Side chains at the interface of a minibinder and a DUF3224 protein

The starting design is a helical minibinder of 90 residues that rests mainly its third and fourth helices against a DUF3224 domain-containing protein from Sebaldella. All structures and binding effects described here come from computation, and none is a laboratory measurement.

Target sequence: MNKTTLEVLSWDEPLIEDFSAENAVNIAKAKYKSTGWMRGTFTSVYLIHYTIYNPQKLHEVRSTFTGYTIFSGIINGKAGSITFLETGEHSKNSLISSLSIKPEAATNDFMGLEGSGKYTFENGQIILITEF

Starting binder sequence: MLEEYSEEEIKELREFVEKLIELAEKKDAKGFYKFLDENLDKTDAIIIIAAEEGEGVNPLFLYMMFFQYASNGELEKVLEFLEKVREILK

A model of the two together, with the target as the first chain:
Amino acid sequence: MNKTTLEVLSWDEPLIEDFSAENAVNIAKAKYKSTGWMRGTFTSVYLIHYTIYNPQKLHEVRSTFTGYTIFSGIINGKAGSITFLETGEHSKNSLISSLSIKPEAATNDFMGLEGSGKYTFENGQIILITEF
Amino acid sequence: MLEEYSEEEIKELREFVEKLIELAEKKDAKGFYKFLDENLDKTDAIIIIAAEEGEGVNPLFLYMMFFQYASNGELEKVLEFLEKVREILK
């Protein structure tokens, strides 16, 4: 298992102005700088379904999400890009995420690569743990 | 965002933060987490305040990180966050 540290560079999620407390949908775009095993950039787009949405009551927010993330950079001297399919859920005290590589979308040295990943938190940092 | 709170509300949040710091300094992780869980509206408030005073920080993301620190018993990171909030509430 290999560890990659992600630093959030941006999170762009528009305010939901016409929401109910239930069943709101949104799109978020995120960018990360990565160090460690996968060194480069991560660019993500998430489709988020909020089963409970309240920007003034954070502990009440509940959601599931699906997204695509493109890593572009270097792994152990090899270069290219990898596309991940992400799925996950957020509840009061947790964020669970699962990533799988789309081998048909990988480029250059990563063509045909298969594998998986998950996020974890270590020392206040977002850590991506991968198995290729 | 601080200007939307009355002086009494700010005082209550300061007291809340001081109690959290006390519990974290005592290394009482179970008591700390229980106190957060009993005061979720104040917990939300200090996270929202901290996110707005920090550029580009999503409050939902910060909420997640804070609770991960608390649930993992990473009390030094919790203290670092709370000390920043205490300074903001000054």

On the binder's third helix, D44 hydrogen bonds to the backbone of target L58 and H59 and to the H59 side chain, while D41 forms a salt bridge with target K57. The fourth helix spreads from target L58 to strand residues such as V8, H90, L95 and F121. From the second helix, binder Y33 and D37 reach target N93 and K92. Each candidate carries one or more swaps in the binder and is compared with the template, the best design up to that point.

The first candidate, D44W/E74Y, is computed to be unfavorable. No reliable binding pose emerges, so its contacts cannot be read. Tryptophan cannot reproduce the hydrogen bonds that D44 accepts around target L58 and H59, a plausible cause. However, the binder's loop residue E74, which bonded to the backbone of target N123, changes too.

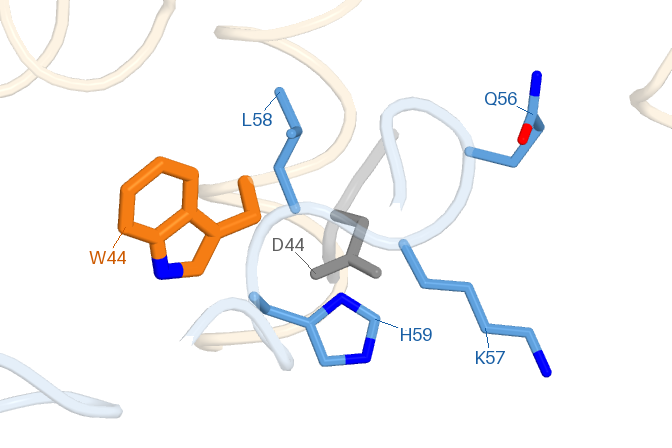
D44W beside target K57, L58 and H59, with the old side chain in gray, the new one in orange and target residues in blue. Each close-up shows one of several predicted models, with close polar atoms joined by dashes; only those that persist from model to model count as bonds in the text.

I48V is predicted to be tolerated, with no real change. The smaller valine on the third helix still touches target Q56 and L58, although contacts elsewhere with target W11, H90 and I126 lapse. The extra carbon of isoleucine seems to add little, and the swap is not kept.

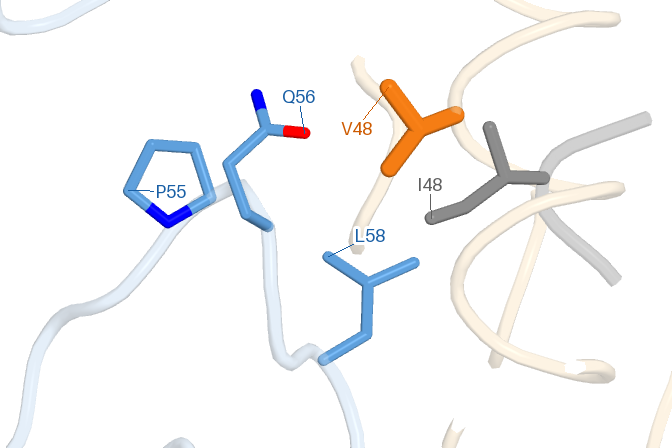
I48V with target P55, Q56 and L58.

With N58F/P59R, the modelled interface holds level. Phenylalanine in the binder's loop keeps target W11 and adds V8, while arginine stays against target L58 and bonds to the backbone of P55. These gains may be offset by losses, since binder F61 leaves target V8 and binder Q68 leaves target F121. The template stays.

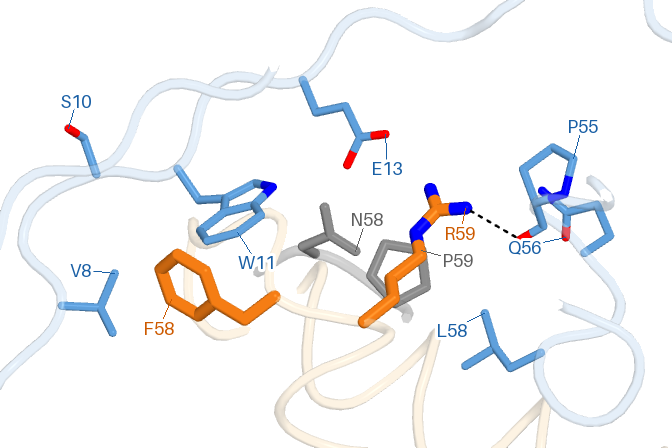
N58F/P59R with target V8, W11, P55 and L58.

N58I/Q68I is expected neither to help nor to hurt, and is set aside. The isoleucines inherit the old partners, target W11 at position 58 and target F121 at position 68, while binder E74 loses its hydrogen bond. Making these positions greasier without reaching new surface apparently achieves little.

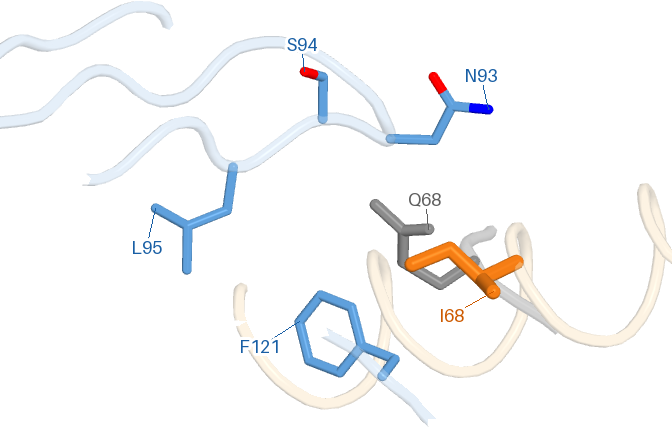
Q68I with target N93, L95 and F121.

D44Y/F67N is predicted to be damaging. The binder finds no dependable placement. A large ring again replaces the compact carboxylate beside target L58 and H59, and the fourth helix gives up the phenylalanine that lay against target N93. Either change could be responsible.

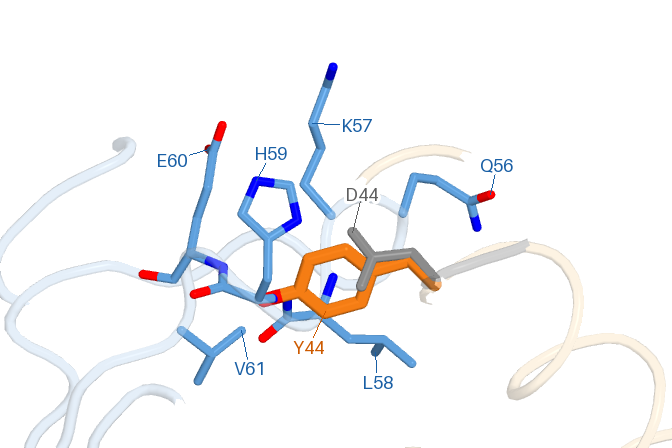
D44Y, laid onto the earlier design's pose, with target K57, L58 and H59.

Y33K is computed to be neutral. Tyrosine on the second helix hydrogen bonded to target N93, whereas lysine finds no lasting partner. That bond therefore looks dispensable, but nothing is gained and the template keeps Y33.

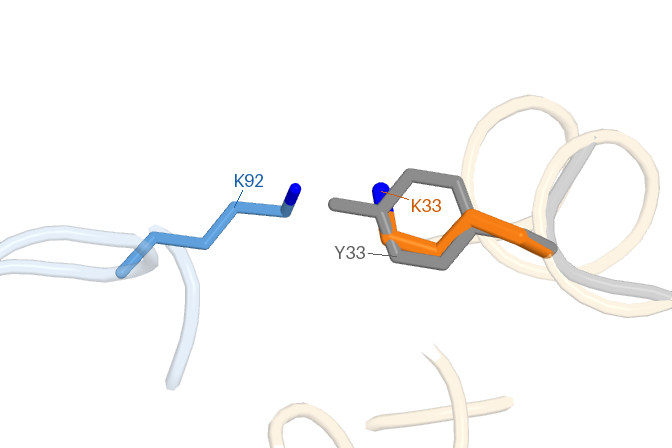
Y33K near target K92, with the old binder laid onto the new pose.

Under D37I, the modelled interface deteriorates. The aspartate formed a salt bridge with target K92, and with isoleucine the complex has no trustworthy pose. This swap stands alone, so the effect belongs to position 37. The likely reason is that a hydrocarbon offers the lysine's amino group neither a charge nor a hydrogen bond.

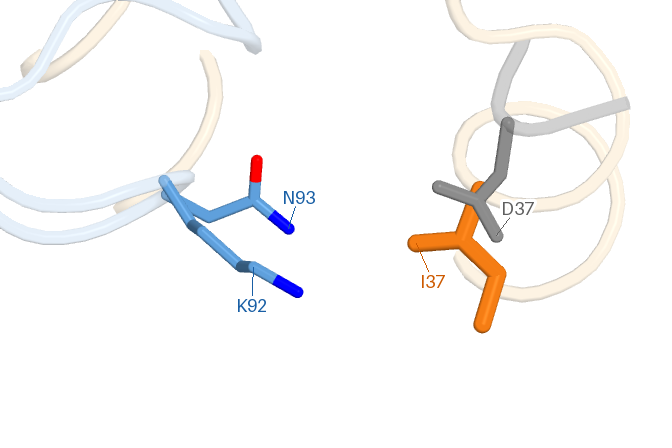
D37I with target K92 and N93.

I47F/N58G/M64L is expected to hurt. The original residues touched target L58, W11 and the H90/L95 pair, respectively, and the candidate yields no convincing pose. It adds bulk on the third helix, removes a loop side chain and puts a branched residue on the fourth helix, so the cause cannot be singled out.

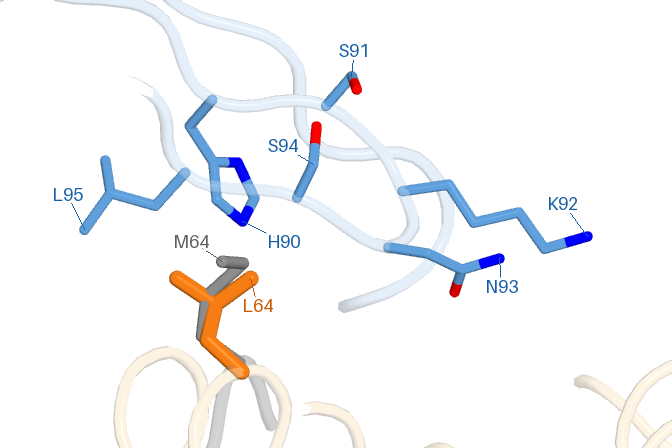
M64L, laid onto the earlier design's pose, with target H90 and L95.

The candidate L40S/D44P/Q68R is computed to be unfavorable. Its placement on the target is uncertain. Serine shortens a side chain that covered target H59 and K92, and arginine brings charge toward target F121. Proline removes the D44 carboxylate and may also bend the third helix. Any of these could contribute.

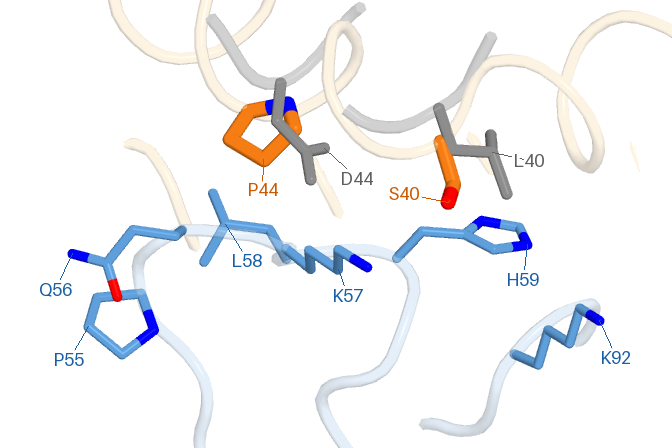
D44P/L40S with target K57, L58, H59 and K92.

D41N/I47R/F61M is predicted to be damaging. Together the swaps remove the charge paired with target K57, place a charge beside hydrophobic target L58, and take away the ring touching target V8 and I126. Without a credible pose, these explanations cannot be separated.

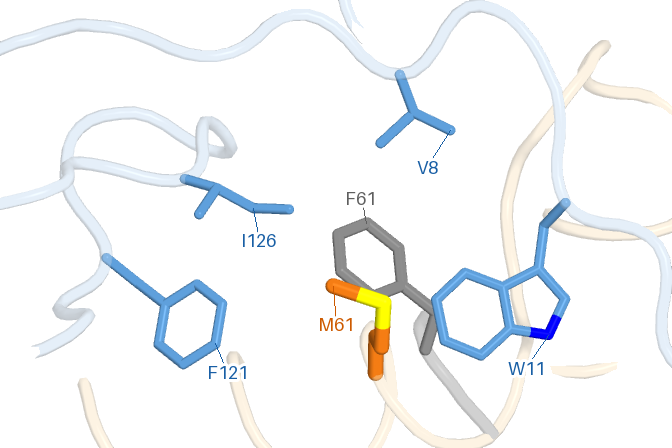
F61M with target V8, W11, F121 and I126.

For D37Q/D44A, the modelled interface deteriorates. No clear binding arrangement is found. Glutamine is neutral and longer than the aspartate that met target K92, and alanine has no side-chain acceptor for target L58 and H59. Two polar attachments are thus disturbed at once.

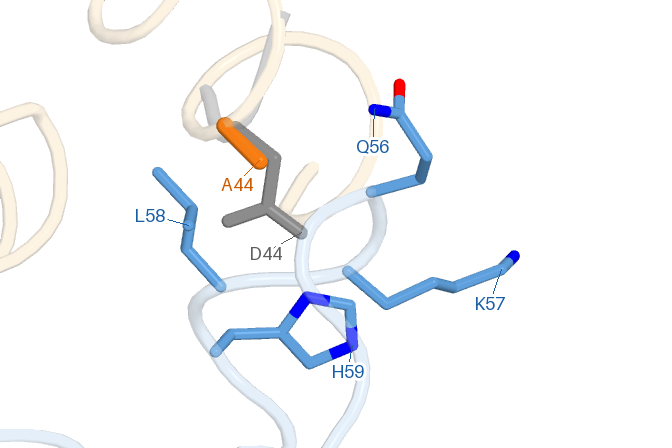
D44A, laid onto the earlier design's pose, with target K57, L58 and H59.

D44A/F67W is likewise expected to hurt. Alanine is now paired with a larger ring at the position facing target N93, and the pose is again unresolved. Large, small and helix-breaking replacements of D44 have all accompanied poorer predictions. This points to the aspartate's hydrogen bonds, although each candidate also carried another swap.

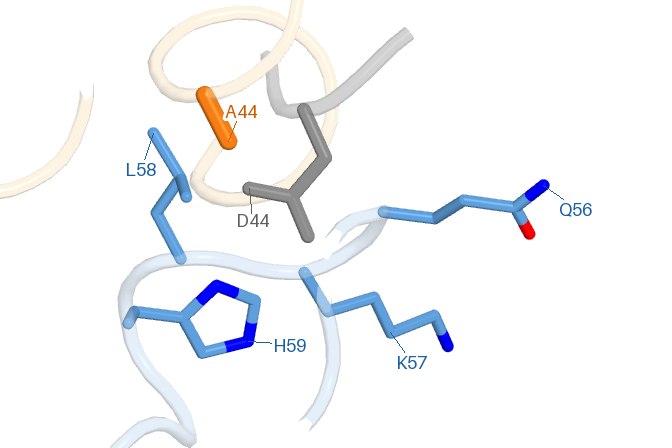
D44A with target Q56, K57, L58 and H59.

M65R/Y69E is predicted to be tolerated, without benefit. On the fourth helix, methionine touched target F121, whereas arginine only grazes target G124. Glutamate stays against G124 but lacks the tyrosine's bond to its backbone. These contacts seem to carry little weight, and the starting design remains the template.

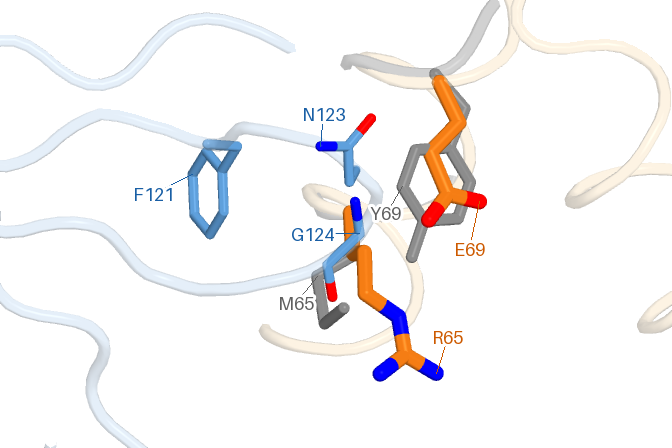
Y69E/M65R with target F121, N123 and G124.

Q68F/K77R is computed to be strongly favorable. Glutamine on the fourth helix touched only target F121, while phenylalanine reaches H90 and N93 as well. Arginine on the fifth helix gives up the lysine's contact with target N123 and just brushes G124. Elsewhere, binder N58 moves from target W11 to E13, gaining a backbone hydrogen bond, and binder L60 meets target Y53. A broad ring may suit the aromatic surface around F121 better than isoleucine did, but neither swap is tested alone. Both enter the template.

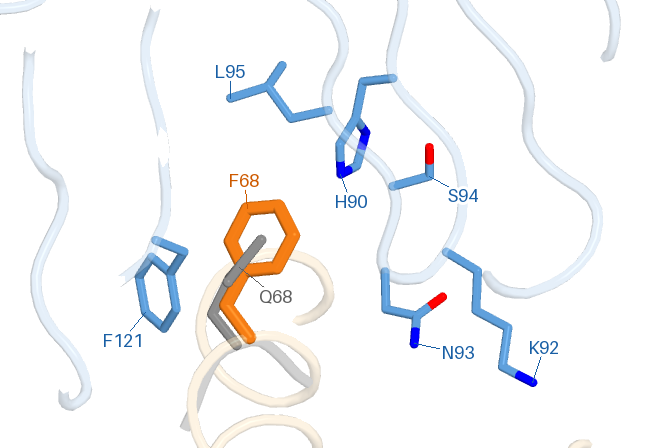
Q68F with target H90, N93 and F121, the old binder laid onto the new pose.

With L60P/Y63H/M64W, the modelled interface improves. All three lie on the fourth helix. Methionine touched just target H90 in the template, and tryptophan spans H90, L95 and F121, plausibly filling that patch more completely. Histidine keeps the tyrosine's partners, target L58, H59 and K92. Proline retains target Y50 and V61 but releases Y53 and L58, and it sits near the start of the helix, where its rigid backbone is usually accommodated. Binder N58 bonds more extensively to target E13 and binder E52 reaches target L15, although the D41 salt bridge lapses. The gain belongs to the group, and all three are carried forward.

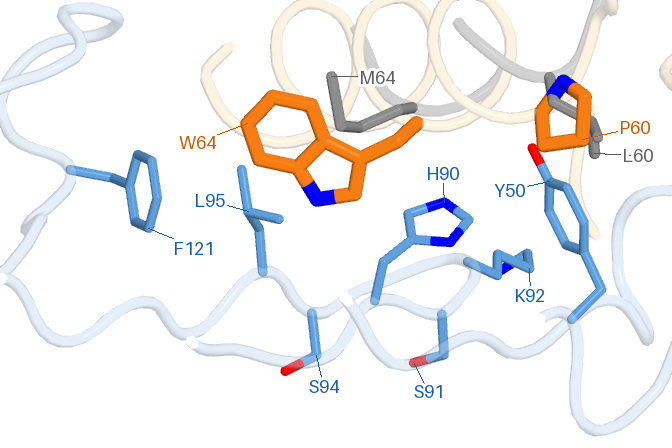
L60P/M64W with target Y50, H90, L95 and F121.

E52D/F68M is predicted to be severely damaging. The shorter aspartate on the third helix no longer holds target L15. In the current template, F68 lies across target F121, G124, Q125 and I126, whereas methionine touches only N93 and F121, and binder N72 also leaves G124. This supports the case for a ring at position 68, though E52D may share the blame. The template is unchanged.

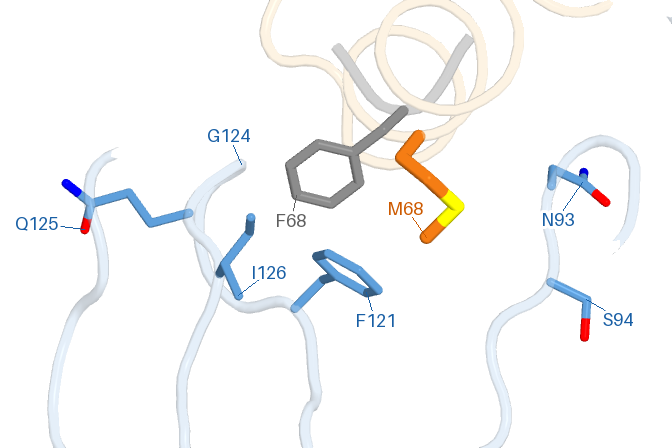
F68M with target N93, F121, G124, Q125 and I126.

D37N/I47V is expected to help. Asparagine replaces the salt bridge to target K92 with a hydrogen bond, valine keeps the contact with target L58, and binder D41 regains its salt bridge with target K57. Read alongside D37I, this suggests that position 37 needs a polar partner for the lysine more than a negative charge. The contacts do not show which swap brings the gain, and both join the template.

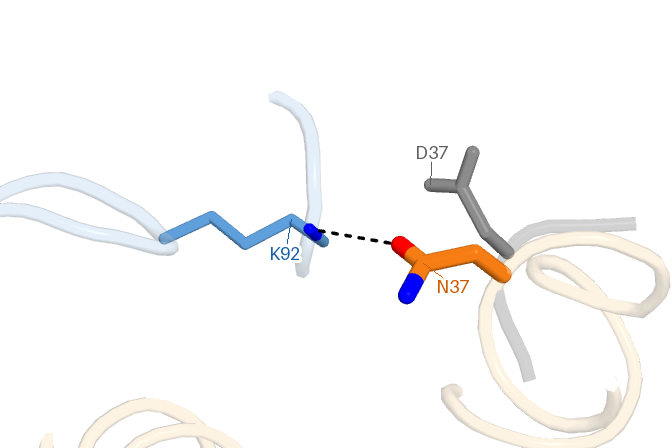
D37N with target K92.

I48L is predicted to be advantageous. Isoleucine lay against target Q56 and L58, while leucine rests on target P55, and binder P60 picks up target Y53. Leucine branches farther from the backbone than isoleucine or valine, which may let it reach the proline ring, and it generally suits a helix better. The swap is kept.

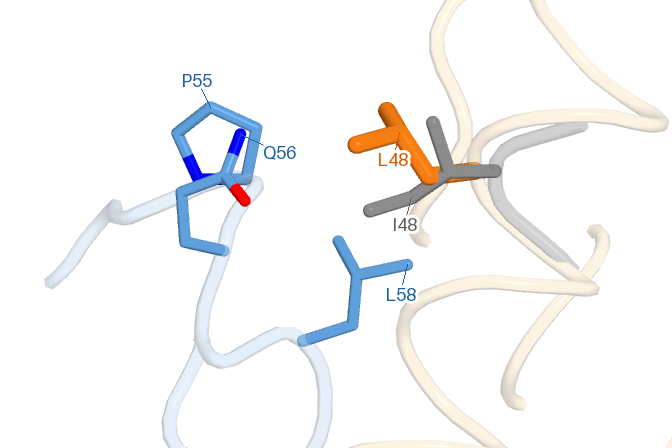
I48L with target P55, Q56 and L58.

The best design overall therefore carries D37N/I47V/I48L/L60P/Y63H/M64W/Q68F/K77R. It has a confidently modelled interface and is computed to be much more favorable than the start.

Final binder sequence: MLEEYSEEEIKELREFVEKLIELAEKKDAKGFYKFLNENLDKTDAIVLIAAEEGEGVNPPFLHWMFFFYASNGELERVLEFLEKVREILK

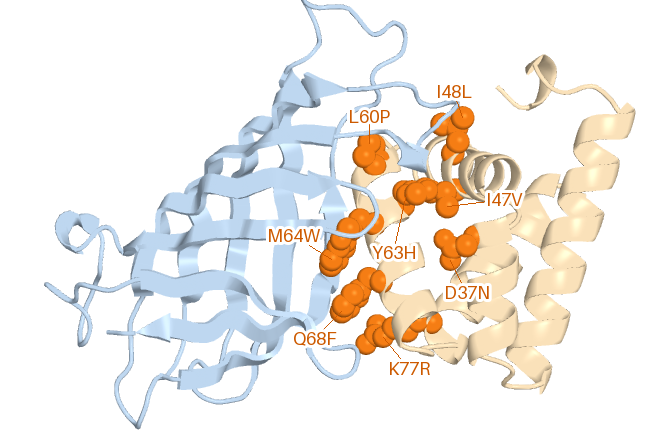
The final complex, with the target in pale blue, the binder in pale orange and side chains that differ from the start as orange spheres.

The predictions favor a binder that combines short polar side chains with broad aromatic cover. Around target K57, L58 and H59, they favor keeping aspartate at binder positions 41 and 44, with aliphatic residues nearby: valine at 47 for target L58 and leucine at 48 for target P55. Target K92 appears to want a short hydrogen-bond acceptor at position 37. The surface formed by target H90, L95, F121 and I126 is best served by tryptophan at 64 and phenylalanine at 68, although both arrived with other swaps. Binder N58, initially replaceable, ends up hydrogen bonded to target E13, I16, Y50 and Y53, so a small polar residue seems worth retaining there.

The changes to avoid, on these predictions, are replacing D44, putting a hydrophobic residue such as isoleucine at 37, and giving up the ring at 68 while shortening E52. Bulky or charged residues at 47 are also suspect, on weaker evidence. Positions 33, 65 and 69 appear more forgiving, at least in the starting design.